# Mutations in an antibody Fv modelled against a DUF2285 domain-containing protein

Target, DUF2285 domain-containing protein: MTRAEADALKWLFDHGGDGVFAGRDHQVLLARGETAPFMRSTWNALARLGRVEFYGKRRLRILQPERT

Starting Fv, with heavy chain (HC) and light chain (LC) each numbered sequentially: VH: QVQLLESGGKLVKPGGSLRLSCAASGFTFSDYSMIWIRQAPGKGLEWISYISDSGSKIIYADSLMGRFTISRDNAKNSLYLQMNSLRTEDTAVYYCARGPRSQSPDPESDSNLRHWGQGTLVTVSS VL: DIVMTQSPLSLPVTPGEPASISCRSSQSLVYEGFMSLLEWYLQKPGQSPQLLIYLAKLRASGVPDRFSGSGSGTDFTLKISRVEAEDAGVYYCMQNQQPPLTFGGGTKVEIK

Modelled complex:
Amino acid sequence: MTRAEADALKWLFDHGGDGVFAGRDHQVLLARGETAPFMRSTWNALARLGRVEFYGKRRLRILQPERT
Amino acid sequence: QVQLLESGGKLVKPGGSLRLSCAASGFTFSDYSMIWIRQAPGKGLEWISYISDSGSKIIYADSLMGRFTISRDNAKNSLYLQMNSLRTEDTAVYYCARGPRSQSPDPESDSNLRHWGQGTLVTVSS
Amino acid sequence: DIVMTQSPLSLPVTPGEPASISCRSSQSLVYEGFMSLLEWYLQKPGQSPQLLIYLAKLRASGVPDRFSGSGSGTDFTLKISRVEAEDAGVYYCMQNQQPPLTFGGGTKVEIK
């Protein structure tokens, strides 16, 4: 996980762990009324790592970690 | 819609055996670990067993003392709990719950323990 | 095993008033520095438990924003800003740090 990915995960956690993509191209994540300062590609990478999931219409939320 | 339905709870005598079932629908059962949790009347929740998606990893609470066996049949979307040498302290409502998605990343998956069955009552009494 | 301790055991609440429930773990639940593997569940009368809060602070889908979780490490709190009649039931914390997964003893919230 890159530094940008870790920072994005912490940012979303600090903003309630749930956000919605907004704007014409749905590239900007909003959480608790604030614009996330991270690229869509950062959120896509977190999803591939199993740390967030896209769900519903244009929403993103933090996943509970797998227990091993 | 995710649904879990336990069955098989009944009155049994101490020393007896009973098999509980949990029928799953509305999701790909074989992708998820499964959990049994019980609640004695008027008491709190107790996690008792876990089984991975393939059934290759199984964990029991030490309090069971080897008397219970968890299993699953992915072709039948079913989870089982075989209970042997039953004691009065095993009297409880038994819940199945969908556990986290095992070992496979899936960004569309829900890994929280938010899906519980309605429970089945096991009463162990002479 | 990680021991989870809740207080109070019983919490009578007038509708519209706040409620606060405490949970303490015998070991740290910290995961990756800022998360804690702590969940809150509500069991309404005659129902199976439902997830309210995960990672100590995040609301599960469909949970009203009057519910909030706080705390990190070993000390955790669930708050209800204005209790409603439908909030009656037994609240449990659960640690998800290591097997066996363990629950607190429960806090019964009663509406007066």
């Amino acid at each position: 996980m890159t530094r940008a990915e870790a920072d994005a995960l912490k940012w979303l956690f600090d903003h309630g762990g749930d956000g919605v993509f907004a704007g014409r191209d749905h590239q900007v994540l909003l959480a608790r009324g604030e614009t996330a300062p991270f690229m869509r590609s950062t959120w896509n990478a977190l999803a591939r790592l199993g740390r967030v999931e896209f769900y519903g219409k244009r929403r993103l939320r933090i996943l509970q970690p797998e227990r091993t | 819609q995710v649904q879990l339905l336990e069955s098989g709870g009944k009155l049994v005598k101490p020393g007896g055996s009973l098999r509980l079932s949990c029928a799953a629908s509305g999701f790909t059962f074989s992708d998820y670990s499964m959990i049994w949790i019980r609640q004695a009347p008027g008491k709190g929740l107790e996690w008792i067993s876990y089984i991975s998606d393939s059934g290759s990893k199984i964990i029991y609470a030490d309090s069971l003392m080897g008397r219970f066996t968890i299993s699953r049949d992915n072709a039948k979307n079913s989870l089982y709990l075989q209970m042997n040498s039953l004691r009065t302290e095993d009297t409880a409502v038994y819940y199945c719950a969908r556990g986290p998605r095992s070992q496979s990343p899936d960004p569309e998956s829900d890994s929280n323990l938010r899906h519980w069955g309605q429970g089945t009552l096991v009463t162990v009494s002479s | 095993d990680i021991v989870m301790t809740q207080s109070p055991l019983s919490l009578p609440v007038t509708p519209g008033e706040p409620a606060s429930i405490s949970c303490r773990s015998s070991q740290s639940l910290v995961y990756e520095g800022f998360m804690s593997l702590l969940e809150w569940y509500l069991q309404k009368p005659g129902q199976s438990p439902q997830l309210l809060i995960y990672l100590a602070k995040l609301r599960a889908s469909g949970v009203p924003d009057r519910f909030s979780g706080s705390g990190s490490g070993t000390d955790f709190t669930l708050k209800i800003s204005r209790v409603e009649a439908e909030d009656a039931g037994v609240y449990y914390c659960m640690q998800n740090q290591q097997p066996p997964l363990t629950f607190g003893g429960g806090t019964k919230v009663e509406i007066k």

All structures and binding changes described here were predicted by computer, and none was measured.

Round 1. LC L37F, in CDR-L1, left predicted binding about the same. LC Leu37 had rested against target Pro65, and the larger phenylalanine also reached target Gln64 and Arg67. HC Ser111 gained a hydrogen bond to the target Pro65 backbone, while HC Ser109 lost its backbone bond to target Glu53. The site apparently had room for a ring but gained little from one. The starting design remained the running best.

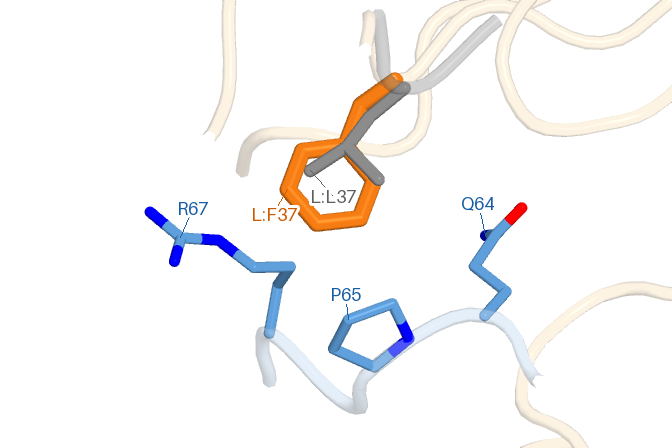
LC L37F beside target Gln64, Pro65 and Arg67, with the old side chain gray, the new one orange and target residues blue. Only one of the repeated predictions is pictured each time, with dashes for its possible hydrogen bonds; the discussion ignores those that don't recur across predictions.

Round 2. HC D53R in CDR-H2 and HC P100F in CDR-H3 together made predicted binding stronger. Neither residue at HC 53 touched the target consistently. HC Pro100 had packed against target Arg67, whereas the phenylalanine lay against target Gln64. HC Ser109 lost its bond to target Glu53, and HC Arg114 no longer sat near target Arg61. Separating those positive charges may have helped, although neither mutation could be credited alone. Both were carried forward.

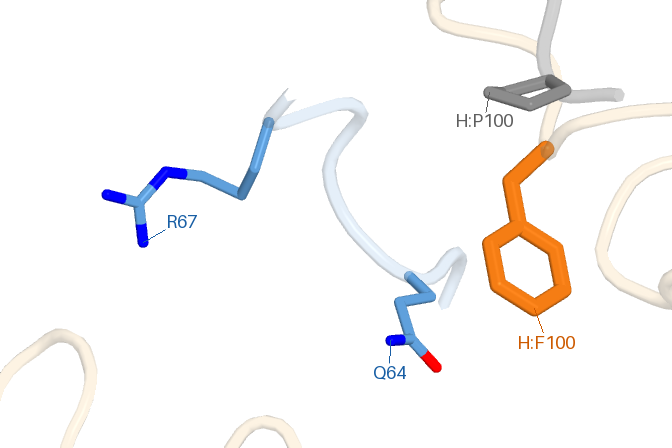
HC P100F with target Gln64 and Arg67.

Round 3. HC S102W, in CDR-H3, was predicted to be damaging. The serine had only grazed target Glu66, and the tryptophan packed against it. Covering a carboxylate with a bulky, largely nonpolar ring may cost more in lost hydration than it returns in packing. HC Ser102 was retained.

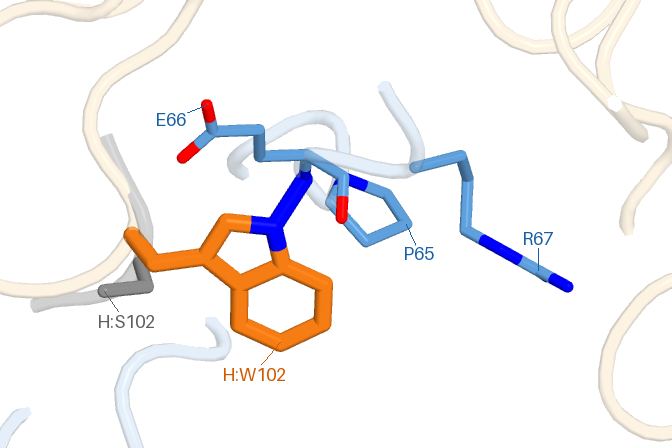
HC S102W near target Pro65, Glu66 and Arg67.

Round 4. With HC Y50D in CDR-H2 and HC S111D in CDR-H3, predicted binding was weaker. HC 50 traded packing on target Thr68 for a salt bridge with target Arg67, and HC Arg53 formed another with target Glu66. However, HC 111 gave up a hydrogen bond to target Glu53 and only brushed target Arg61. Bonds from LC Ser61 to target Arg61 and from LC Gln97 to target Arg67 also disappeared. The new charge pairs seemingly did not repay these losses, and the pair was dropped.

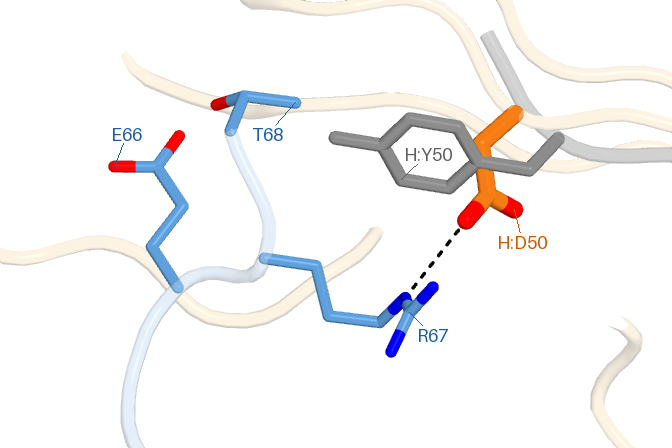
HC Y50D with target Glu66, Arg67 and Thr68.

Round 5. LC K57D in CDR-L2, combined with LC Q97N in CDR-L3, was expected to hurt binding severely. LC Lys57 had packed on target Phe13, in the helix, which the short aspartate scarcely reached. Lysine's long hydrocarbon stem plausibly suits an aromatic neighbor better than a carboxylate does. LC Asn97 kept the backbone hydrogen bond to target Arg67 but lost the additional bond made by the longer glutamine. Either loss could have contributed, and neither mutation was kept.

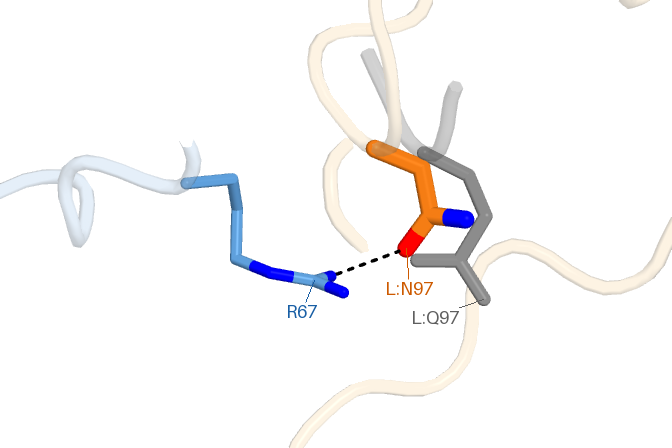
LC Q97N beside target Arg67.

Round 6. HC S109P in CDR-H3 and LC Y31R in CDR-L1 were predicted to be tolerated, with little net change. LC Tyr31 had packed on target Pro65 and Arg67, but the arginine made only glancing contact, and the binder shifted on the target. HC 109, previously at the margin near target Glu53 and Arg61, made a backbone hydrogen bond to target Arg67. HC Glu108 also packed on that arginine, and HC Asp110 and Ser111 bonded to target Gln64. These CDR-H3 gains may have offset the lost packing, which included that of HC Tyr50 and LC Leu37. The running best was unchanged.

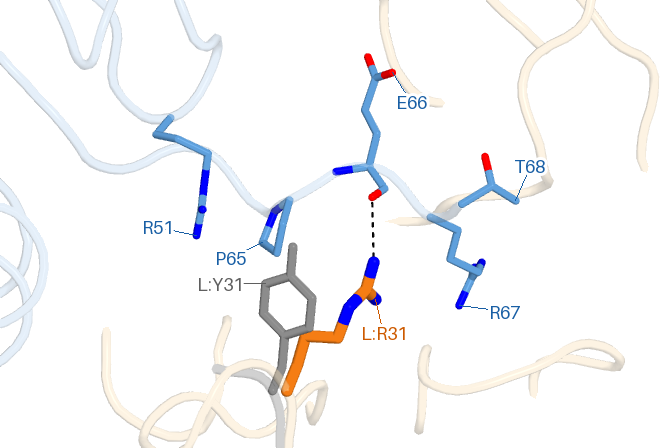
LC Y31R with target Arg51, Pro65, Glu66, Arg67 and Thr68.

Round 7. LC L55F in CDR-L2 and LC P99K in CDR-L3 gave weaker predicted binding. LC Leu55 had packed on target Gln64, while the phenylalanine spread across target Phe13 and the stretch from Ile62 to Pro65. LC Pro99 had packed on target Thr68, which the lysine hardly touched. The ring may have crowded its site, or the lysine may have loosened the loop while bringing a positive charge toward target Arg67. Both were discarded.

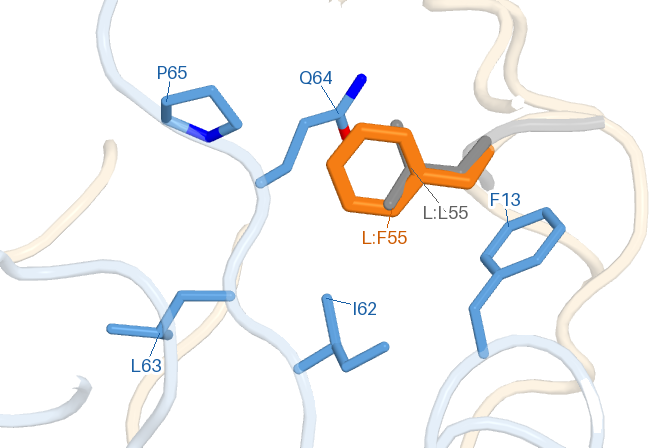
LC L55F among target Phe13, Ile62, Leu63, Gln64 and Pro65.

Round 8. LC Y54H, in the framework just before CDR-L2, was expected to hurt binding. The tyrosine had hydrogen-bonded to the backbone of target Ile62, in a strand, and packed on target Gln64. Histidine bonded to that glutamine instead, and HC Phe100 lost its packing there. The smaller ring probably could not match the reach of the tyrosine hydroxyl. LC Tyr54 stayed.

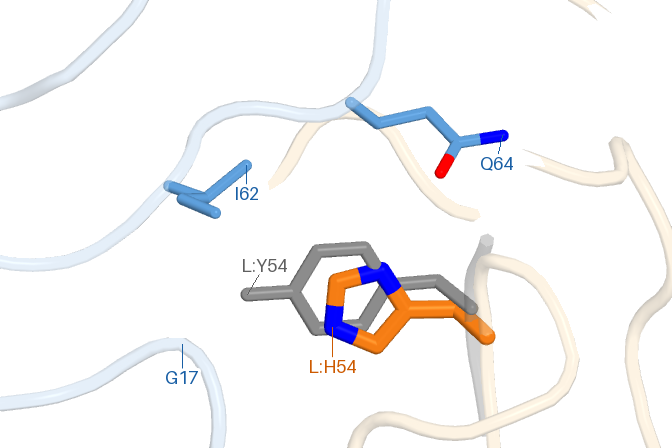
LC Y54H with target Gly17, Ile62 and Gln64.

Round 9. HC S102E in CDR-H3 together with LC Y54S in the framework made predicted binding much weaker. Like the serine before it, HC Glu102 only skimmed target Glu66, though it now carried the same charge. LC Ser54 bonded to target Gln64 but lacked tyrosine's packing and its bond to the target Ile62 backbone. HC Phe100 moved from target Gln64 to Glu66, and LC Ser61 lost its bond to target Arg61. The missing tyrosine was the likelier cause, given round 8, but the two effects were not separated. Neither mutation was adopted.

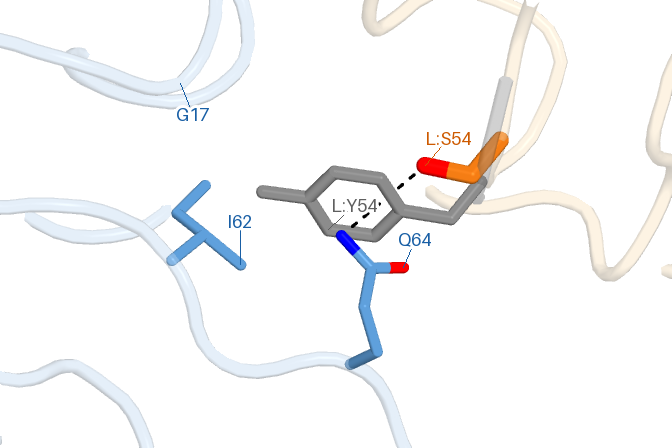
LC Y54S with target Gly17, Ile62 and Gln64.

Round 10. HC S33Y in CDR-H1 and LC L58H in CDR-L2 were predicted to be highly damaging. HC Ser33 had hydrogen-bonded to target Glu66, whereas the tyrosine made only marginal contact. LC His58 lay against the same target residues as the leucine: Phe13, Gly16, Gly17 and Ile62. That largely nonpolar patch may accommodate a polar ring poorly. HC Tyr50 also left target Thr68, and LC Ser61 lost its bond to target Arg61. Despite some new packing by LC Met35 and Leu55, the running best stood.

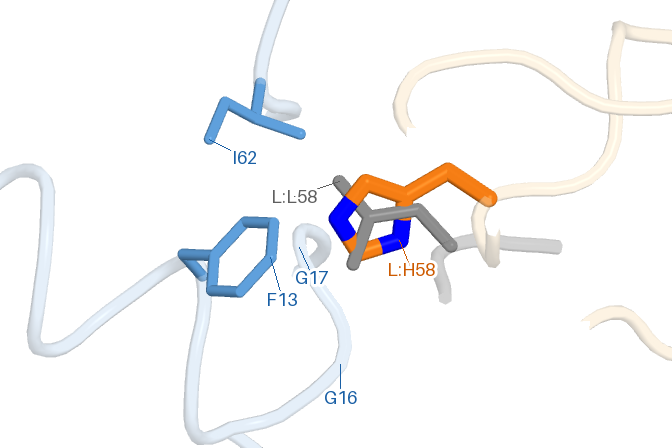
LC L58H against target Phe13, Gly16, Gly17 and Ile62.

Round 11. For LC K57F in CDR-L2 with LC Q97D in CDR-L3, predicted binding was weaker. Phenylalanine preserved the packing on target Phe13 that lysine had supplied. LC Asp97 lost glutamine's hydrogen bonds to target Arg67 and formed no salt bridge in their place, perhaps because it was too short. HC Tyr50 again lost contact with target Thr68. The contacts pointed toward LC 97 without isolating it, and both mutations were set aside.

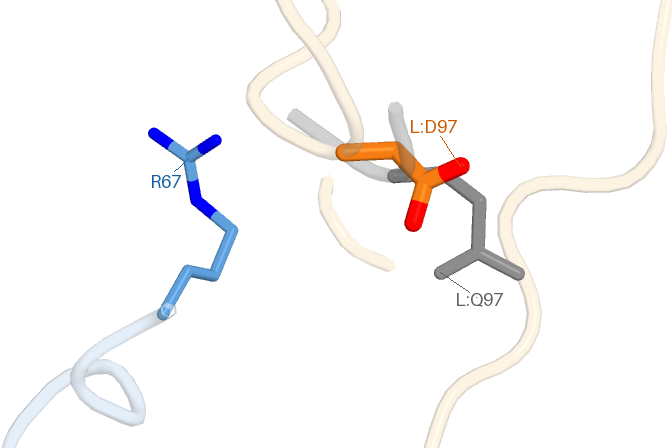
LC Q97D beside target Arg67.

Round 12. HC L113F, in CDR-H3, was predicted to be advantageous. The leucine had made no consistent target contact, but the phenylalanine packed on Arg61, in a target strand. An aromatic face can lie favorably against arginine's hydrocarbon stem or flat, charged tip, which plausibly outweighed the lost hydrogen bond from LC Ser61 to the same residue. HC Phe113 joined the running best.

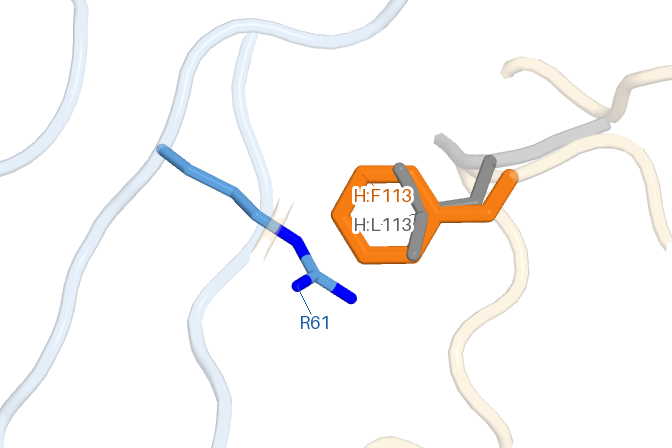
HC L113F beside target Arg61.

Round 13. HC D110G, in CDR-H3, made no appreciable difference to predicted binding. The aspartate's salt bridge with target Arg61 gave way to a hydrogen bond from the glycine backbone. LC Tyr54 gained packing on target Ile62, while HC Asn112 lost a bond to the target Gln64 backbone. The salt bridge therefore appeared replaceable, though with nothing gained the aspartate was retained.

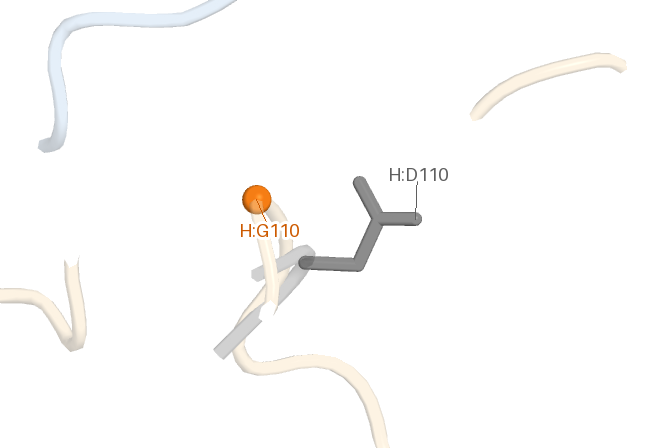
HC D110G, with the old binder laid onto the new pose and no target residue close enough to be drawn.

Round 14. LC Y31Q, in CDR-L1, made predicted binding far weaker. The tyrosine had packed on target Pro65, a common pairing of aromatic and proline rings. The glutamine variant could not be placed reliably on the target, so its contacts were unknown. The ring was probably an important support, and its replacement in round 6 may have been tolerated because CDR-H3 changed too and the pose shifted. LC Tyr31 was kept.

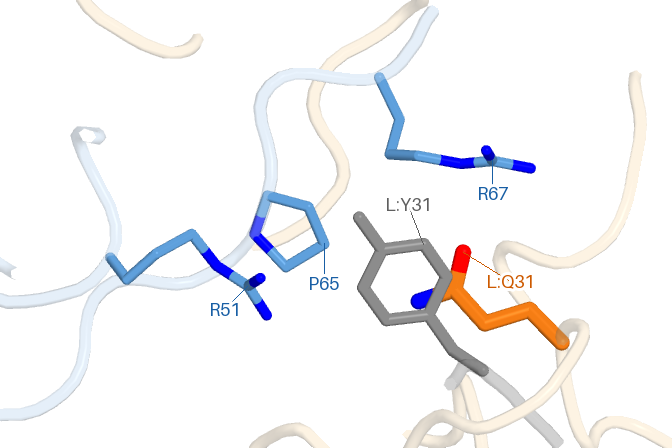
LC Y31Q near target Arg51, Pro65 and Arg67, with the variant laid onto the earlier design's pose.

Round 15. HC N112P in CDR-H3 and LC Q97L in CDR-L3 were expected to hurt binding. HC Asn112 had hydrogen-bonded to the backbone of target Ile62 and Gln64. Proline, which has no hydrogen-bond donor, kept only the packing on target Leu63. LC Leu97 lost the backbone bond to target Arg67, while packing by HC Tyr50 on target Thr68 and by LC Tyr54 on target Gln64 also lapsed. Both mutations removed polar contacts and may have shared the cost. Neither went forward.

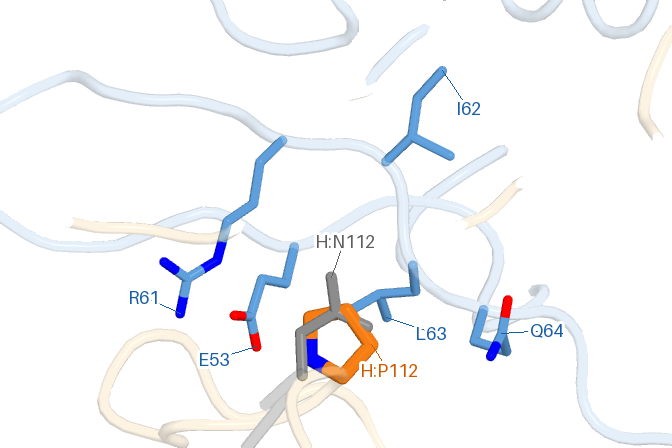
HC N112P with target Glu53, Arg61, Ile62, Leu63 and Gln64.

Round 16. HC F100P, restoring the original CDR-H3 proline, and LC E32Q in CDR-L1 yielded stronger predicted binding. The proline packed on target Gln64 as the phenylalanine had, so that contact did not need an aromatic ring. LC 32 exchanged a salt bridge with target Arg51 for a neutral hydrogen bond. Proline may have stiffened its loop, and glutamine may have been easier to strip of water, but the contacts alone did not explain the gain. Both entered the running best.

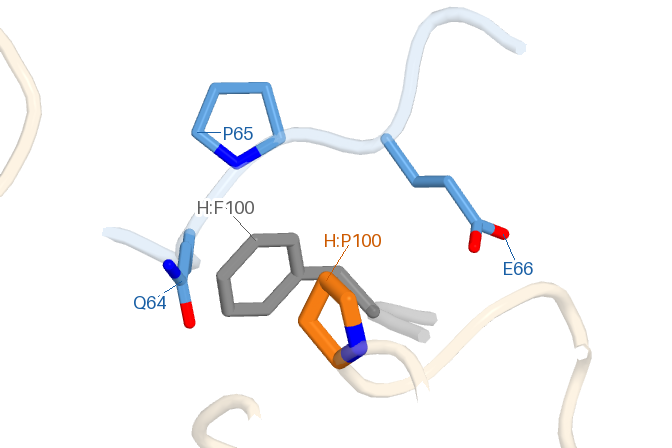
HC F100P with target Gln64, Pro65 and Glu66.

Round 17. The framework mutation LC Y54S, this time alone, was predicted to be very damaging. Tyrosine's bond to the target Ile62 backbone and its packing on target Ile62 and Gln64 were replaced by a hydrogen bond to the glutamine. HC Phe113 also came away from target Arg61, and new contacts from HC Ser109, HC Asn112 and LC Leu55 did not compensate. With rounds 8 and 9, this suggested that the site needs both the bulk and the reach of tyrosine, which was retained.

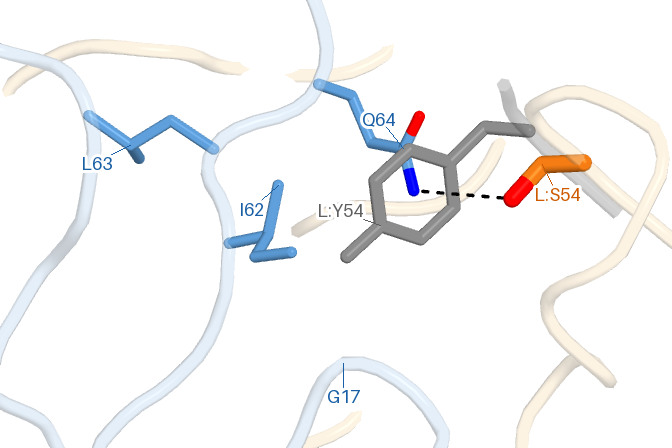
LC Y54S with target Gly17, Ile62, Leu63 and Gln64.

Round 18. HC S111Y in CDR-H3 with LC F34N in CDR-L1 left predicted binding much weaker. HC Ser111 had only brushed target Arg61, whereas LC Phe34 had packed on Leu9, Lys10 and Phe13 of the target helix. No dependable model of the variant complex emerged. A small polar amide would be a poor cover for that helical surface, although crowding by the new tyrosine could not be excluded. Both mutations were rejected.

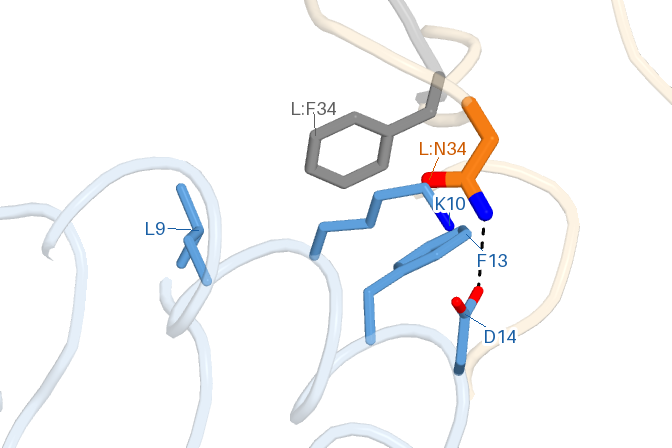
LC F34N beside target Leu9, Lys10, Phe13 and Asp14.

The best design overall came from round 16 and differed from the start by HC D53R, HC L113F and LC E32Q. Its predicted binding was much stronger than that of the starting Fv, and its interface was modelled with confidence.

Final design: VH: QVQLLESGGKLVKPGGSLRLSCAASGFTFSDYSMIWIRQAPGKGLEWISYISRSGSKIIYADSLMGRFTISRDNAKNSLYLQMNSLRTEDTAVYYCARGPRSQSPDPESDSNFRHWGQGTLVTVSS VL: DIVMTQSPLSLPVTPGEPASISCRSSQSLVYQGFMSLLEWYLQKPGQSPQLLIYLAKLRASGVPDRFSGSGSGTDFTLKISRVEAEDAGVYYCMQNQQPPLTFGGGTKVEIK

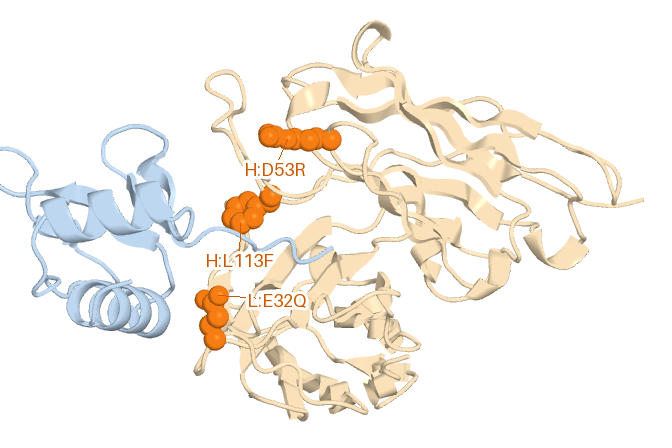
The whole final complex, with the target pale blue, the binder pale orange and side chains that differ from the start shown as orange spheres.

Against this target, the predictions favored nonpolar cover of the patch around Leu9, Phe13 and Ile62, supplied by LC Phe34, Met35 and Leu58 and the stem of LC Lys57. Along target residues 61 to 68, the clearest preferences were for aromatic side chains: LC Tyr54 bonding to the Ile62 backbone and packing on Gln64, LC Tyr31 on Pro65, and HC Phe113 on Arg61. Evidence from paired mutations also favored keeping HC Tyr50 on target Thr68, hydrogen-bonding amides at HC 112 and LC 97, and proline at HC 100 together with glutamine at LC 32, facing target Arg51.

The predictions disfavored shrinking LC Tyr54, replacing LC Tyr31 with glutamine and placing a bulky ring at HC 102 against target Glu66. Variants that brought short or polar side chains to the nonpolar patch also fared badly, though each carried a second mutation. Neither extra salt bridges nor wider contact ensured stronger predicted binding, especially when they came at the expense of existing packing or hydrogen bonds.